Interviewer: The target is a putative two-component regulator from Campylobacter sputorum.

Target sequence: MSLNEHKLLWLFIHNIDKIVSYDMINEYVYFGKDTQKSSIHNAITRLKKSLGDIDIINIPSIGYTLKKYKE

Starting binder: MDKEYLEEFLIQIFMKRFKGKGVSNKAIRIAGKTLIEGAEIKSAEELKKRLERELKKNGLPVSEDLLKAVVKYKDFAKKMLKGMNQ

Folding the sequences together gives this model.
């Protein structure tokens, strides 16, 4: 797991059920750089593969959210 | 970077994994706590024994699949917590 993937996962873990915007990802994971959305998507895909079936959901044009499991 | 957040994340993974498999939410929460508190234990067998004791103390059945899941995520938890302390 890369350093950026590690930071991205911690960002989601601190924000369960909240919107993690592209701006938040750029600031906290990529040092304020305007990172391509496809690169962010690929990083999230790699996290999902390494951790199994976790509910990180794309909110188009806005960012992502890690959904809390509900019964 | 708080242990409590990582604990809750692992609990969510376990709740999804054990949906409909007869493992109570209380047992899953005990498993998550035991994993985080014991992530640095070298022996997988000792971690399993610790979870087994905690489940019995709480009057809960011991699920072998839950024990296996805790062992499976041990190295992940250790790596995440190590990064947190740097």
């Amino acid at each position: 797991m890369s350093l950026n993937e590690h930071k991205l996962l911690w960002l989601f873990i601190h924000n369960i059920d909240k919107i993690v915007s592209y701006d938040m990802i750029n600031e906290y994971v990529y040092f304020g750089k305007d990172t391509q959305k496809s690169s962010i998507h690929n990083a999230i895909t790699r996290l999902k593969k390494s951790l199994g079936d976790i509910d990180i959901i794309n909110i188009p044009s806005i960012g992502y959210t890690l959904k809390k499991y509900k019964e | 970077m708080d242990k409590e957040y990582l604990e809750e994340f692992l609990i969510q993974i376990f709740m999804k994994r054990f949906k409909g498999k007869g493992v109570s939410n209380k047992a899953i929460r005990i498993a998550g706590k035991t994993l985080i508190e014991g992530a640095e234990i070298k022996s997988a067998e000792e971690l399993k024994k610790r979870l087994e004791r905690e489940l019995k103390k709480n009057g809960l059945p011991v699920s072998e699949d839950l024990l296996k899941a805790v062992v499976k995520y041990k190295d992940f938890a250790k790596k995440m917590l190590k990064g947190m302390n740097q």

Designer: Every structure, gain, loss and neutral effect here is a computational estimate, not a measurement.

Interviewer: Does mutating the binder's aspartate 2 to leucine and phenylalanine 9 to tyrosine hurt or help binding?

Designer: It hurts badly in the prediction. Binder Phe9 sits on the first helix, in a hydrophobic pocket formed by target Leu9, Ile13, Leu51, Ile54 and Leu66, while binder Asp2 only grazes the target. Burying tyrosine's hydroxyl may be costly, but the variant has no reliable placement to confirm that. The starting design remains the reference, meaning the best so far.

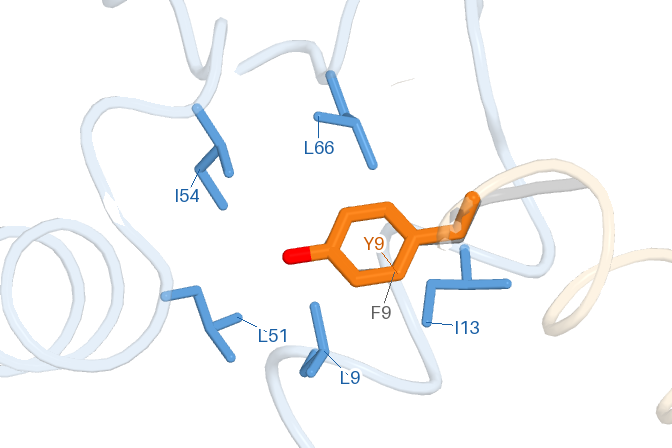
Phenylalanine 9 to tyrosine, with the old side chain gray, the new one orange, and target Leu9, Ile13, Leu51, Ile54 and Leu66 blue. Here and below, any dashes link polar atoms that lie close in one sampled model; some don't hold up in repeat predictions, and the text doesn't count them.

Interviewer: Would you expect aspartate 2 to leucine with lysine 19 to asparagine to loosen the binder's hold?

Designer: Yes, the predicted hold loosens. Both positions are in loops. The leucine rests against target Trp10 and His14, and the asparagine keeps lysine's contact with target Tyr69 while adding a hydrogen bond. Those contacts don't explain the loss.

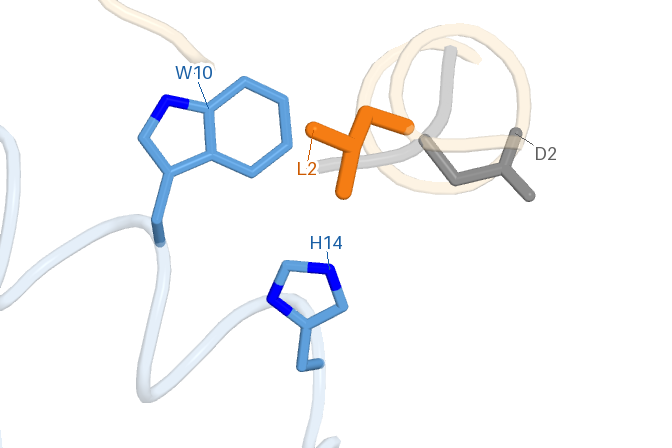
Aspartate 2 to leucine beside target Trp10 and His14.

Interviewer: With glutamate 8 to aspartate and isoleucine 13 to serine, does the binder retain less affinity than the reference?

Designer: Yes, it is predicted to retain less. On the first helix, the isoleucine meets target Ile54 and the glutamate brushes target Lys68, but neither shorter replacement keeps a steady contact. Binder Lys16 also loses its salt bridge to target Asp53. Lost hydrophobic contact is a plausible cause, though this step doesn't isolate it.

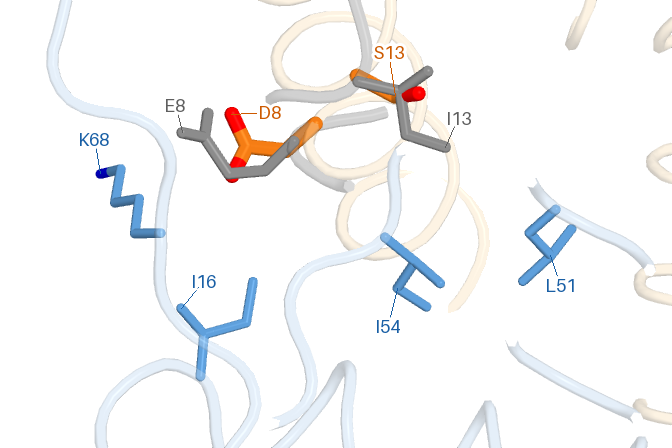
Isoleucine 13 to serine and glutamate 8 to aspartate near target Leu51, Ile54 and Lys68.

Interviewer: Quick check on tyrosine 5 to asparagine with methionine 80 to histidine: gain, loss, or wash?

Designer: A large predicted loss. Binder Tyr5 lies against target Ile13 and His14, and Met80, on the binder's fourth helix, against target His6, Leu9 and Trp10. Polar replacements probably suit this largely nonpolar surface poorly, although where the variant sits is uncertain.

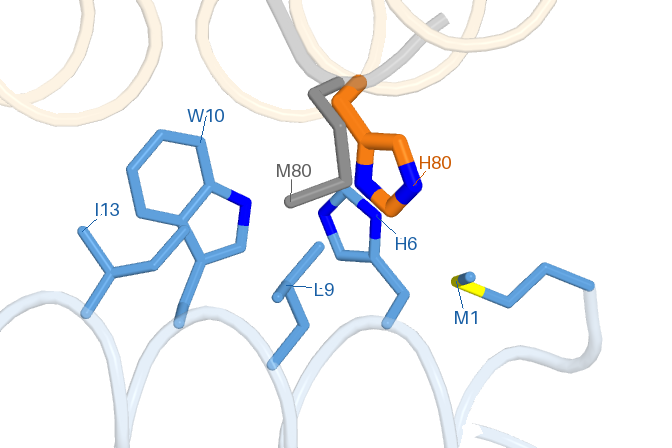
Methionine 80 to histidine near target His6, Leu9 and Trp10.

Interviewer: Do lysine 16 to methionine and phenylalanine 76 to isoleucine hurt or help?

Designer: They hurt predicted binding. Binder Lys16 forms salt bridges with target Asp53 and Asp55 and a hydrogen bond to the Asp53 backbone. Uncharged methionine stays in contact but loses those bonds. On the fourth helix, isoleucine keeps phenylalanine's contact with target Leu51 but no longer reaches target Leu9. Either mutation could be responsible.

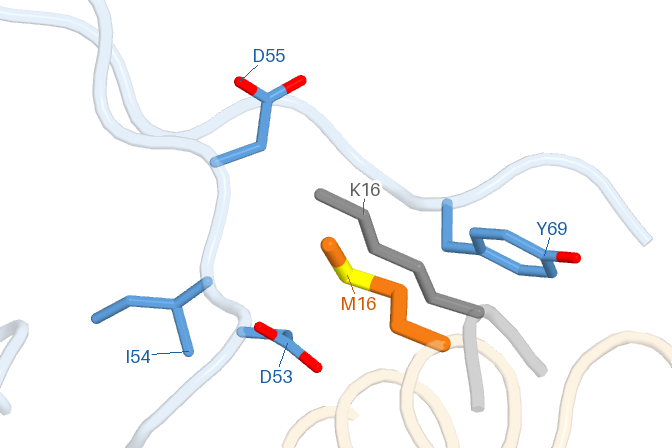
Lysine 16 to methionine near target Asp53, Asp55 and Tyr69.

Interviewer: Would phenylalanine 9 to tyrosine with lysine 16 to tyrosine loosen the hold?

Designer: Yes, the modelled hold loosens sharply, and no dependable arrangement emerges. The first mutation again brings a hydroxyl to the hydrophobic pocket, and the second removes the positive charge facing target Asp53 and Asp55. Both variants with binder Tyr9 fare very poorly, which casts suspicion on that hydroxyl.

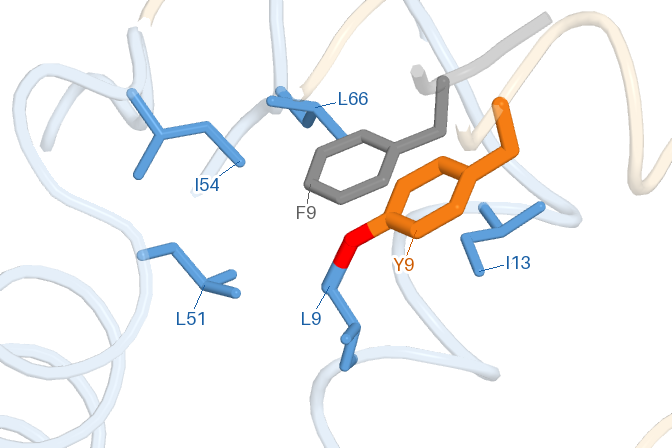
Phenylalanine 9 to tyrosine among target Leu9, Ile13, Leu51, Ile54 and Leu66.

Interviewer: Does the variant with methionine 1 to glutamate and phenylalanine 9 to arginine retain less affinity than the reference?

Designer: Yes, far less is predicted. Binder Met1 touches target His14 from the end of the chain, while binder Phe9 fills the pocket. The new contacts can't be trusted, but I suspect the arginine, since leucines and isoleucines offer nothing to balance a buried charge.

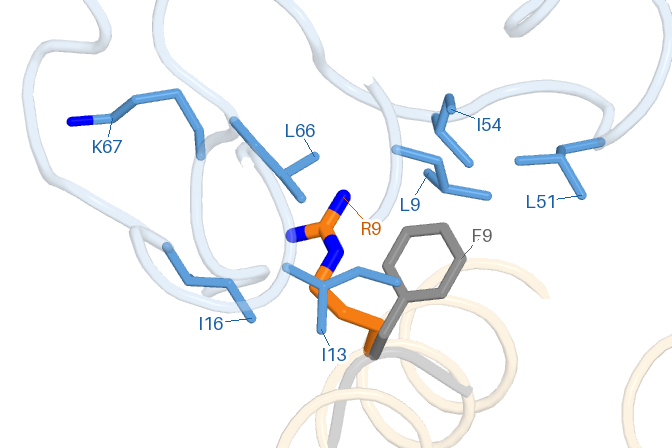
Phenylalanine 9 to arginine, overlaid on the earlier design's pose, near target Leu9, Ile13, Leu51, Ile54 and Leu66.

Interviewer: Glutamate 8 to tryptophan with glutamine 12 to phenylalanine: gain, loss, or wash?

Designer: A large computed loss. Binder Gln12 lies along target Lys68 and Tyr69 and hydrogen bonds to the Tyr69 backbone. Phenylalanine's side chain cannot make that bond, and a tryptophan one helical turn away may crowd the same target loop. That is inference, as the variant can't be placed reliably.

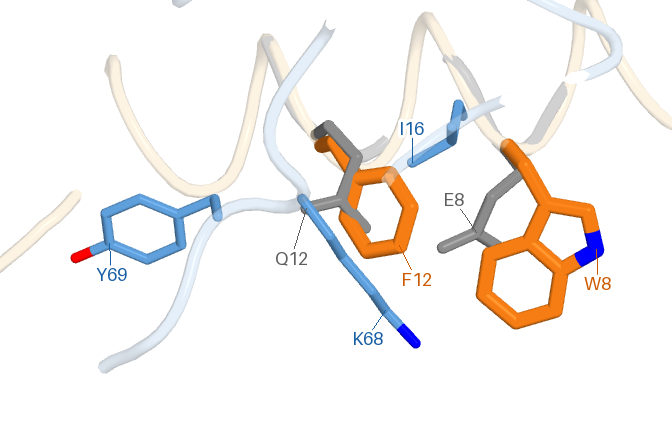
Glutamine 12 to phenylalanine and glutamate 8 to tryptophan, overlaid on the earlier design's pose, near target Ile16, Lys68 and Tyr69.

Interviewer: Do glutamine 12 to asparagine and methionine 15 to arginine hurt or help?

Designer: Neither, as predicted binding is about the same. Asparagine, also an amide, keeps the bond to the backbone of target Tyr69. Arginine leans on that tyrosine as methionine does and adds a salt bridge to target Glu71. Perhaps offsetting this, binder Lys16 loses its bridge to target Asp53, and binder Met84 leaves target Trp10. Neither mutation is kept.

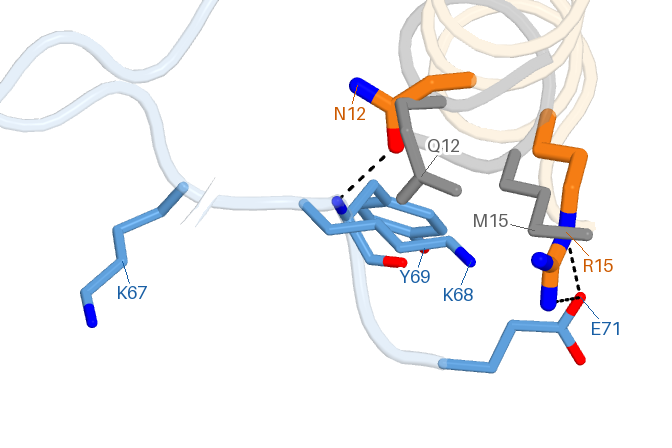
Glutamine 12 to asparagine and methionine 15 to arginine near target Lys68, Tyr69 and Glu71.

Interviewer: Would you expect phenylalanine 9 to serine and phenylalanine 76 to leucine to loosen the hold?

Designer: Yes, it is predicted to loosen greatly. In the reference, both rings press against target Leu9 and Leu51. Serine would probably leave the pocket mostly empty, and leucine offers less surface than a ring, though the variant's binding geometry is unresolved.

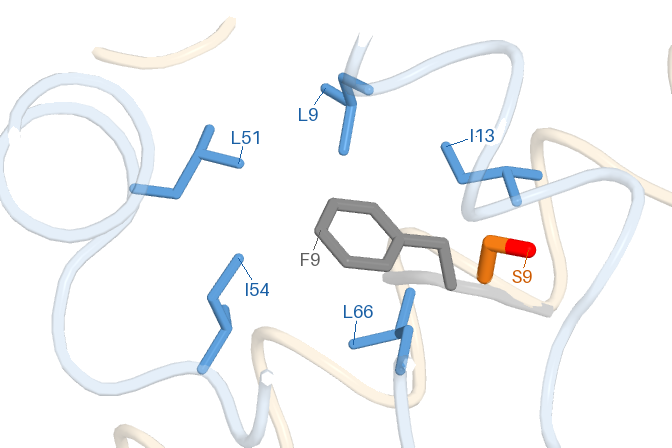
Phenylalanine 9 to serine among target Leu9, Ile13, Leu51, Ile54 and Leu66.

Interviewer: With tyrosine 73 to valine and phenylalanine 76 to isoleucine, does the binder retain less affinity?

Designer: Yes, its computed affinity is lower. Binder Tyr73 hydrogen bonds to the backbone of target Leu51, whereas valine makes no lasting contact. The isoleucine again misses target Leu9. The fourth helix seems to need more reach than these short, branched side chains give.

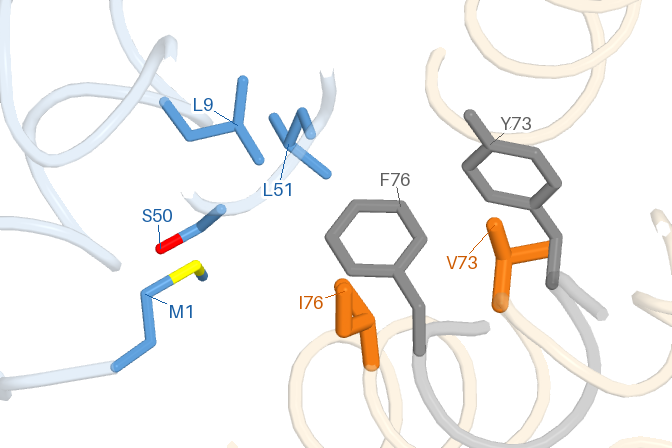
Phenylalanine 76 to isoleucine and tyrosine 73 to valine near target Leu9, Ser50 and Leu51.

Interviewer: Phenylalanine 76 to tryptophan with methionine 80 to leucine: gain, loss, or wash?

Designer: A predicted loss. Together the original residues cover target His6, Leu9, Trp10 and Leu51, and the variant finds no convincing fit. Both replacements are hydrophobic, so shape may matter here: tryptophan is bulkier than phenylalanine, and leucine less flexible than methionine.

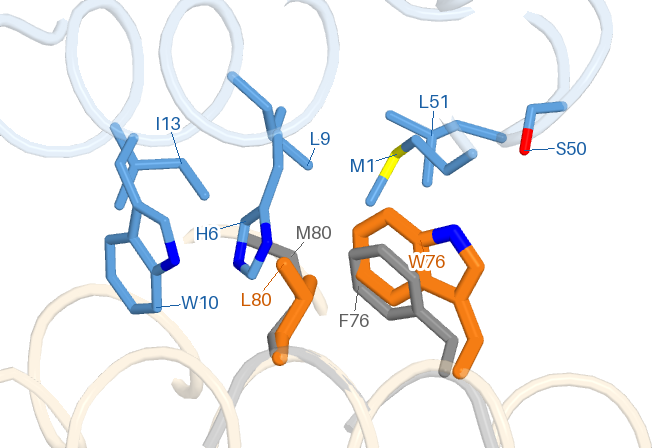
Methionine 80 to leucine and phenylalanine 76 to tryptophan near target His6, Leu9, Trp10 and Leu51.

Interviewer: Do tyrosine 5 to leucine and methionine 84 to glutamine hurt or help?

Designer: They help predicted binding. On the first helix, leucine keeps tyrosine's contact with target His14 but gives up target Ile13. On the fourth, glutamine rests against target Trp10 just as methionine does. The contacts don't account for the gain, and neither mutation can be credited alone. Both carry forward into the new reference.

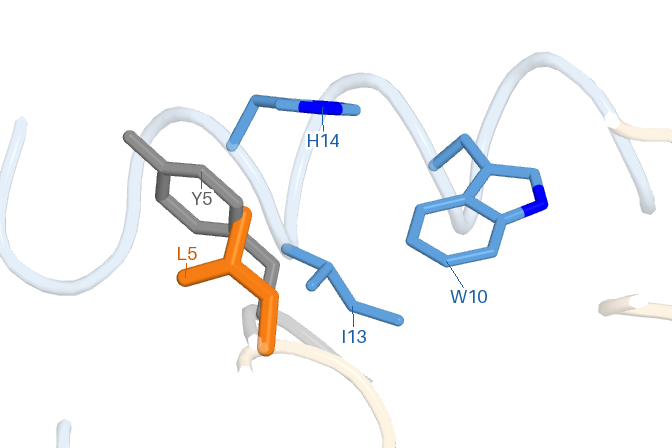
Tyrosine 5 to leucine near target Trp10, Ile13 and His14.

Interviewer: Would asparagine 25 to phenylalanine and methionine 80 to tryptophan loosen that reference's hold?

Designer: Yes, severely, according to the prediction. Asn25, on the binder's second helix, hydrogen bonds to target Glu71, which phenylalanine's ring cannot do. Binder Met80 nestles among target Met1, His6, Leu9 and Trp10, where tryptophan may be too large. The variant's placement is too uncertain to check either idea.

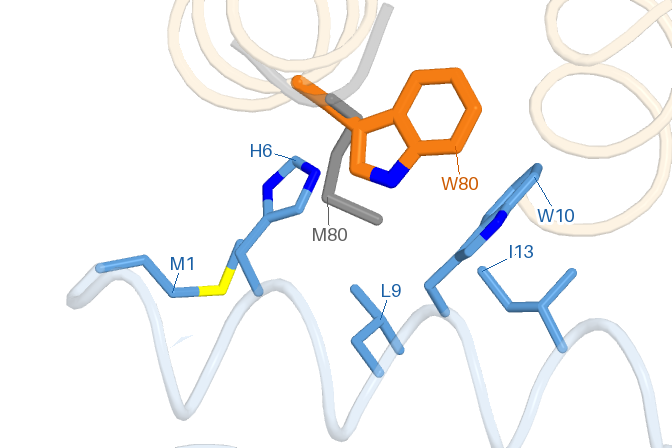
Methionine 80 to tryptophan near target Met1, His6, Leu9 and Trp10.

Interviewer: Does the variant with isoleucine 13 to methionine and lysine 16 to arginine retain less affinity than the reference?

Designer: No, it is predicted to hold far more. Where isoleucine meets only target Ile54, the longer methionine also reaches target Leu51 and Asp53. Arginine gives up lysine's salt bridges and its hydrogen bond to target Asp53, but stays against target Asp53 and Tyr69 and bonds to the backbone of target Lys67. New salt bridges join binder Arg17 to target Asp53 and binder Arg29 to target Glu71. Broader packing and the rearranged polar contacts may both contribute. This becomes the reference.

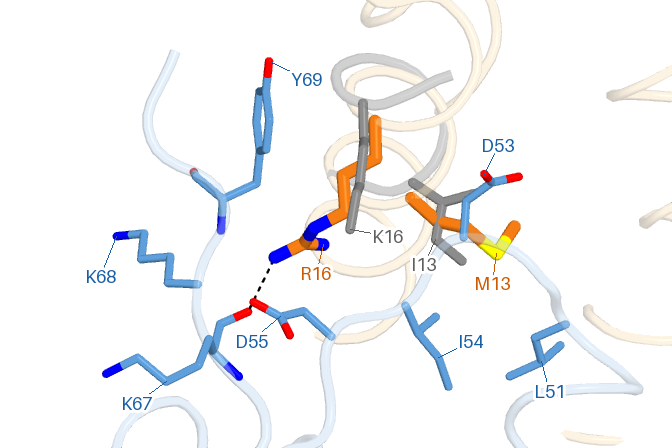
Lysine 16 to arginine and isoleucine 13 to methionine near target Leu51, Asp53, Ile54, Lys67 and Tyr69.

Interviewer: Methionine 15 to alanine with glycine 83 to leucine: gain, loss, or wash?

Designer: A predicted loss. On the fourth helix, leucine reaches target Leu3 and His6, where glycine makes no steady contact. But alanine keeps only target Tyr69, losing methionine's contact with target Glu71, and binder Arg29 loses its salt bridge to that glutamate. Those losses may outweigh the added packing, and the reference stands.

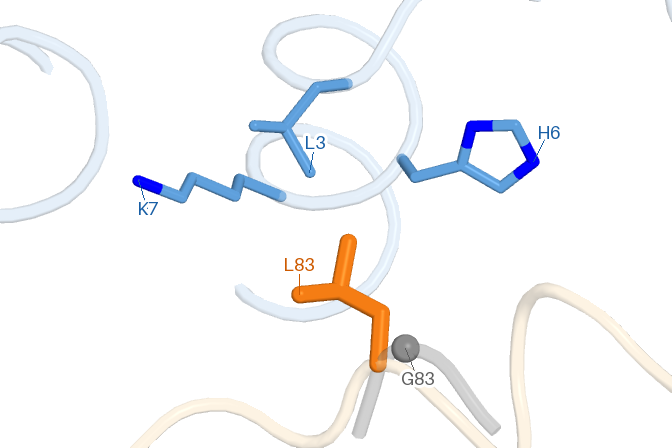
Glycine 83 to leucine near target Leu3, His6 and Lys7.

Interviewer: Which design is best overall?

Designer: The one carrying tyrosine 5 to leucine, isoleucine 13 to methionine, lysine 16 to arginine and methionine 84 to glutamine. It is predicted to bind far better than the start, with a confidently modelled interface.

Final binder: MDKELLEEFLIQMFMRRFKGKGVSNKAIRIAGKTLIEGAEIKSAEELKKRLERELKKNGLPVSEDLLKAVVKYKDFAKKMLKGQNQ

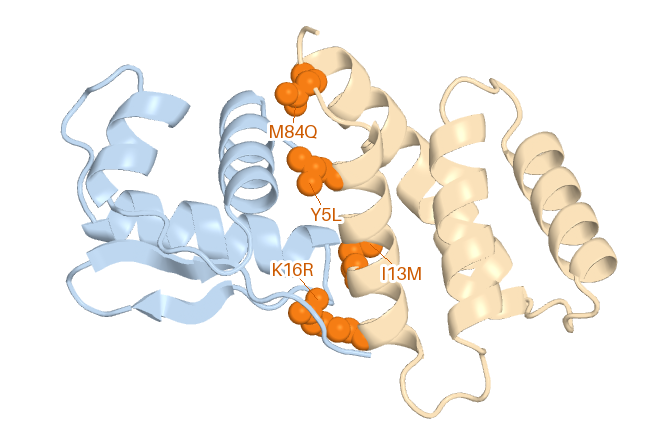
The whole final complex, with the target pale blue, the binder pale orange and side chains that differ from the start as orange spheres.

Interviewer: What does this target want from a binder?

Designer: The predictions favor a closely fitted hydrophobic center. Binder Phe9 fills the pocket of target Leu9, Ile13, Leu51, Ile54 and Leu66, with a long, flexible Met13 beside it. The binder's aromatic Phe76 and unbranched Met80 cover the surface around target Leu9 and Trp10, and binder Leu5 and Gln84 are favored as a pair nearby.

Around that center, they favor polar partners for the target's backbone and acidic residues. On the binder, that means an amide at 12, arginine at 16 together with Met13, hydrogen bonds from Tyr73 and Asn25, and positive charges at 17 and 29. A long side chain at 15 appears useful against target Tyr69 and Glu71.

They disfavor polar or charged groups at binder position 9, shorter side chains at 13 and 73, an uncharged residue at 16, bulky rings at 8, 12 and 25, and every replacement tried at 76 and 80. Since each step pairs mutations, these preferences for single positions remain inferences, and added contacts alone do not guarantee better predicted binding.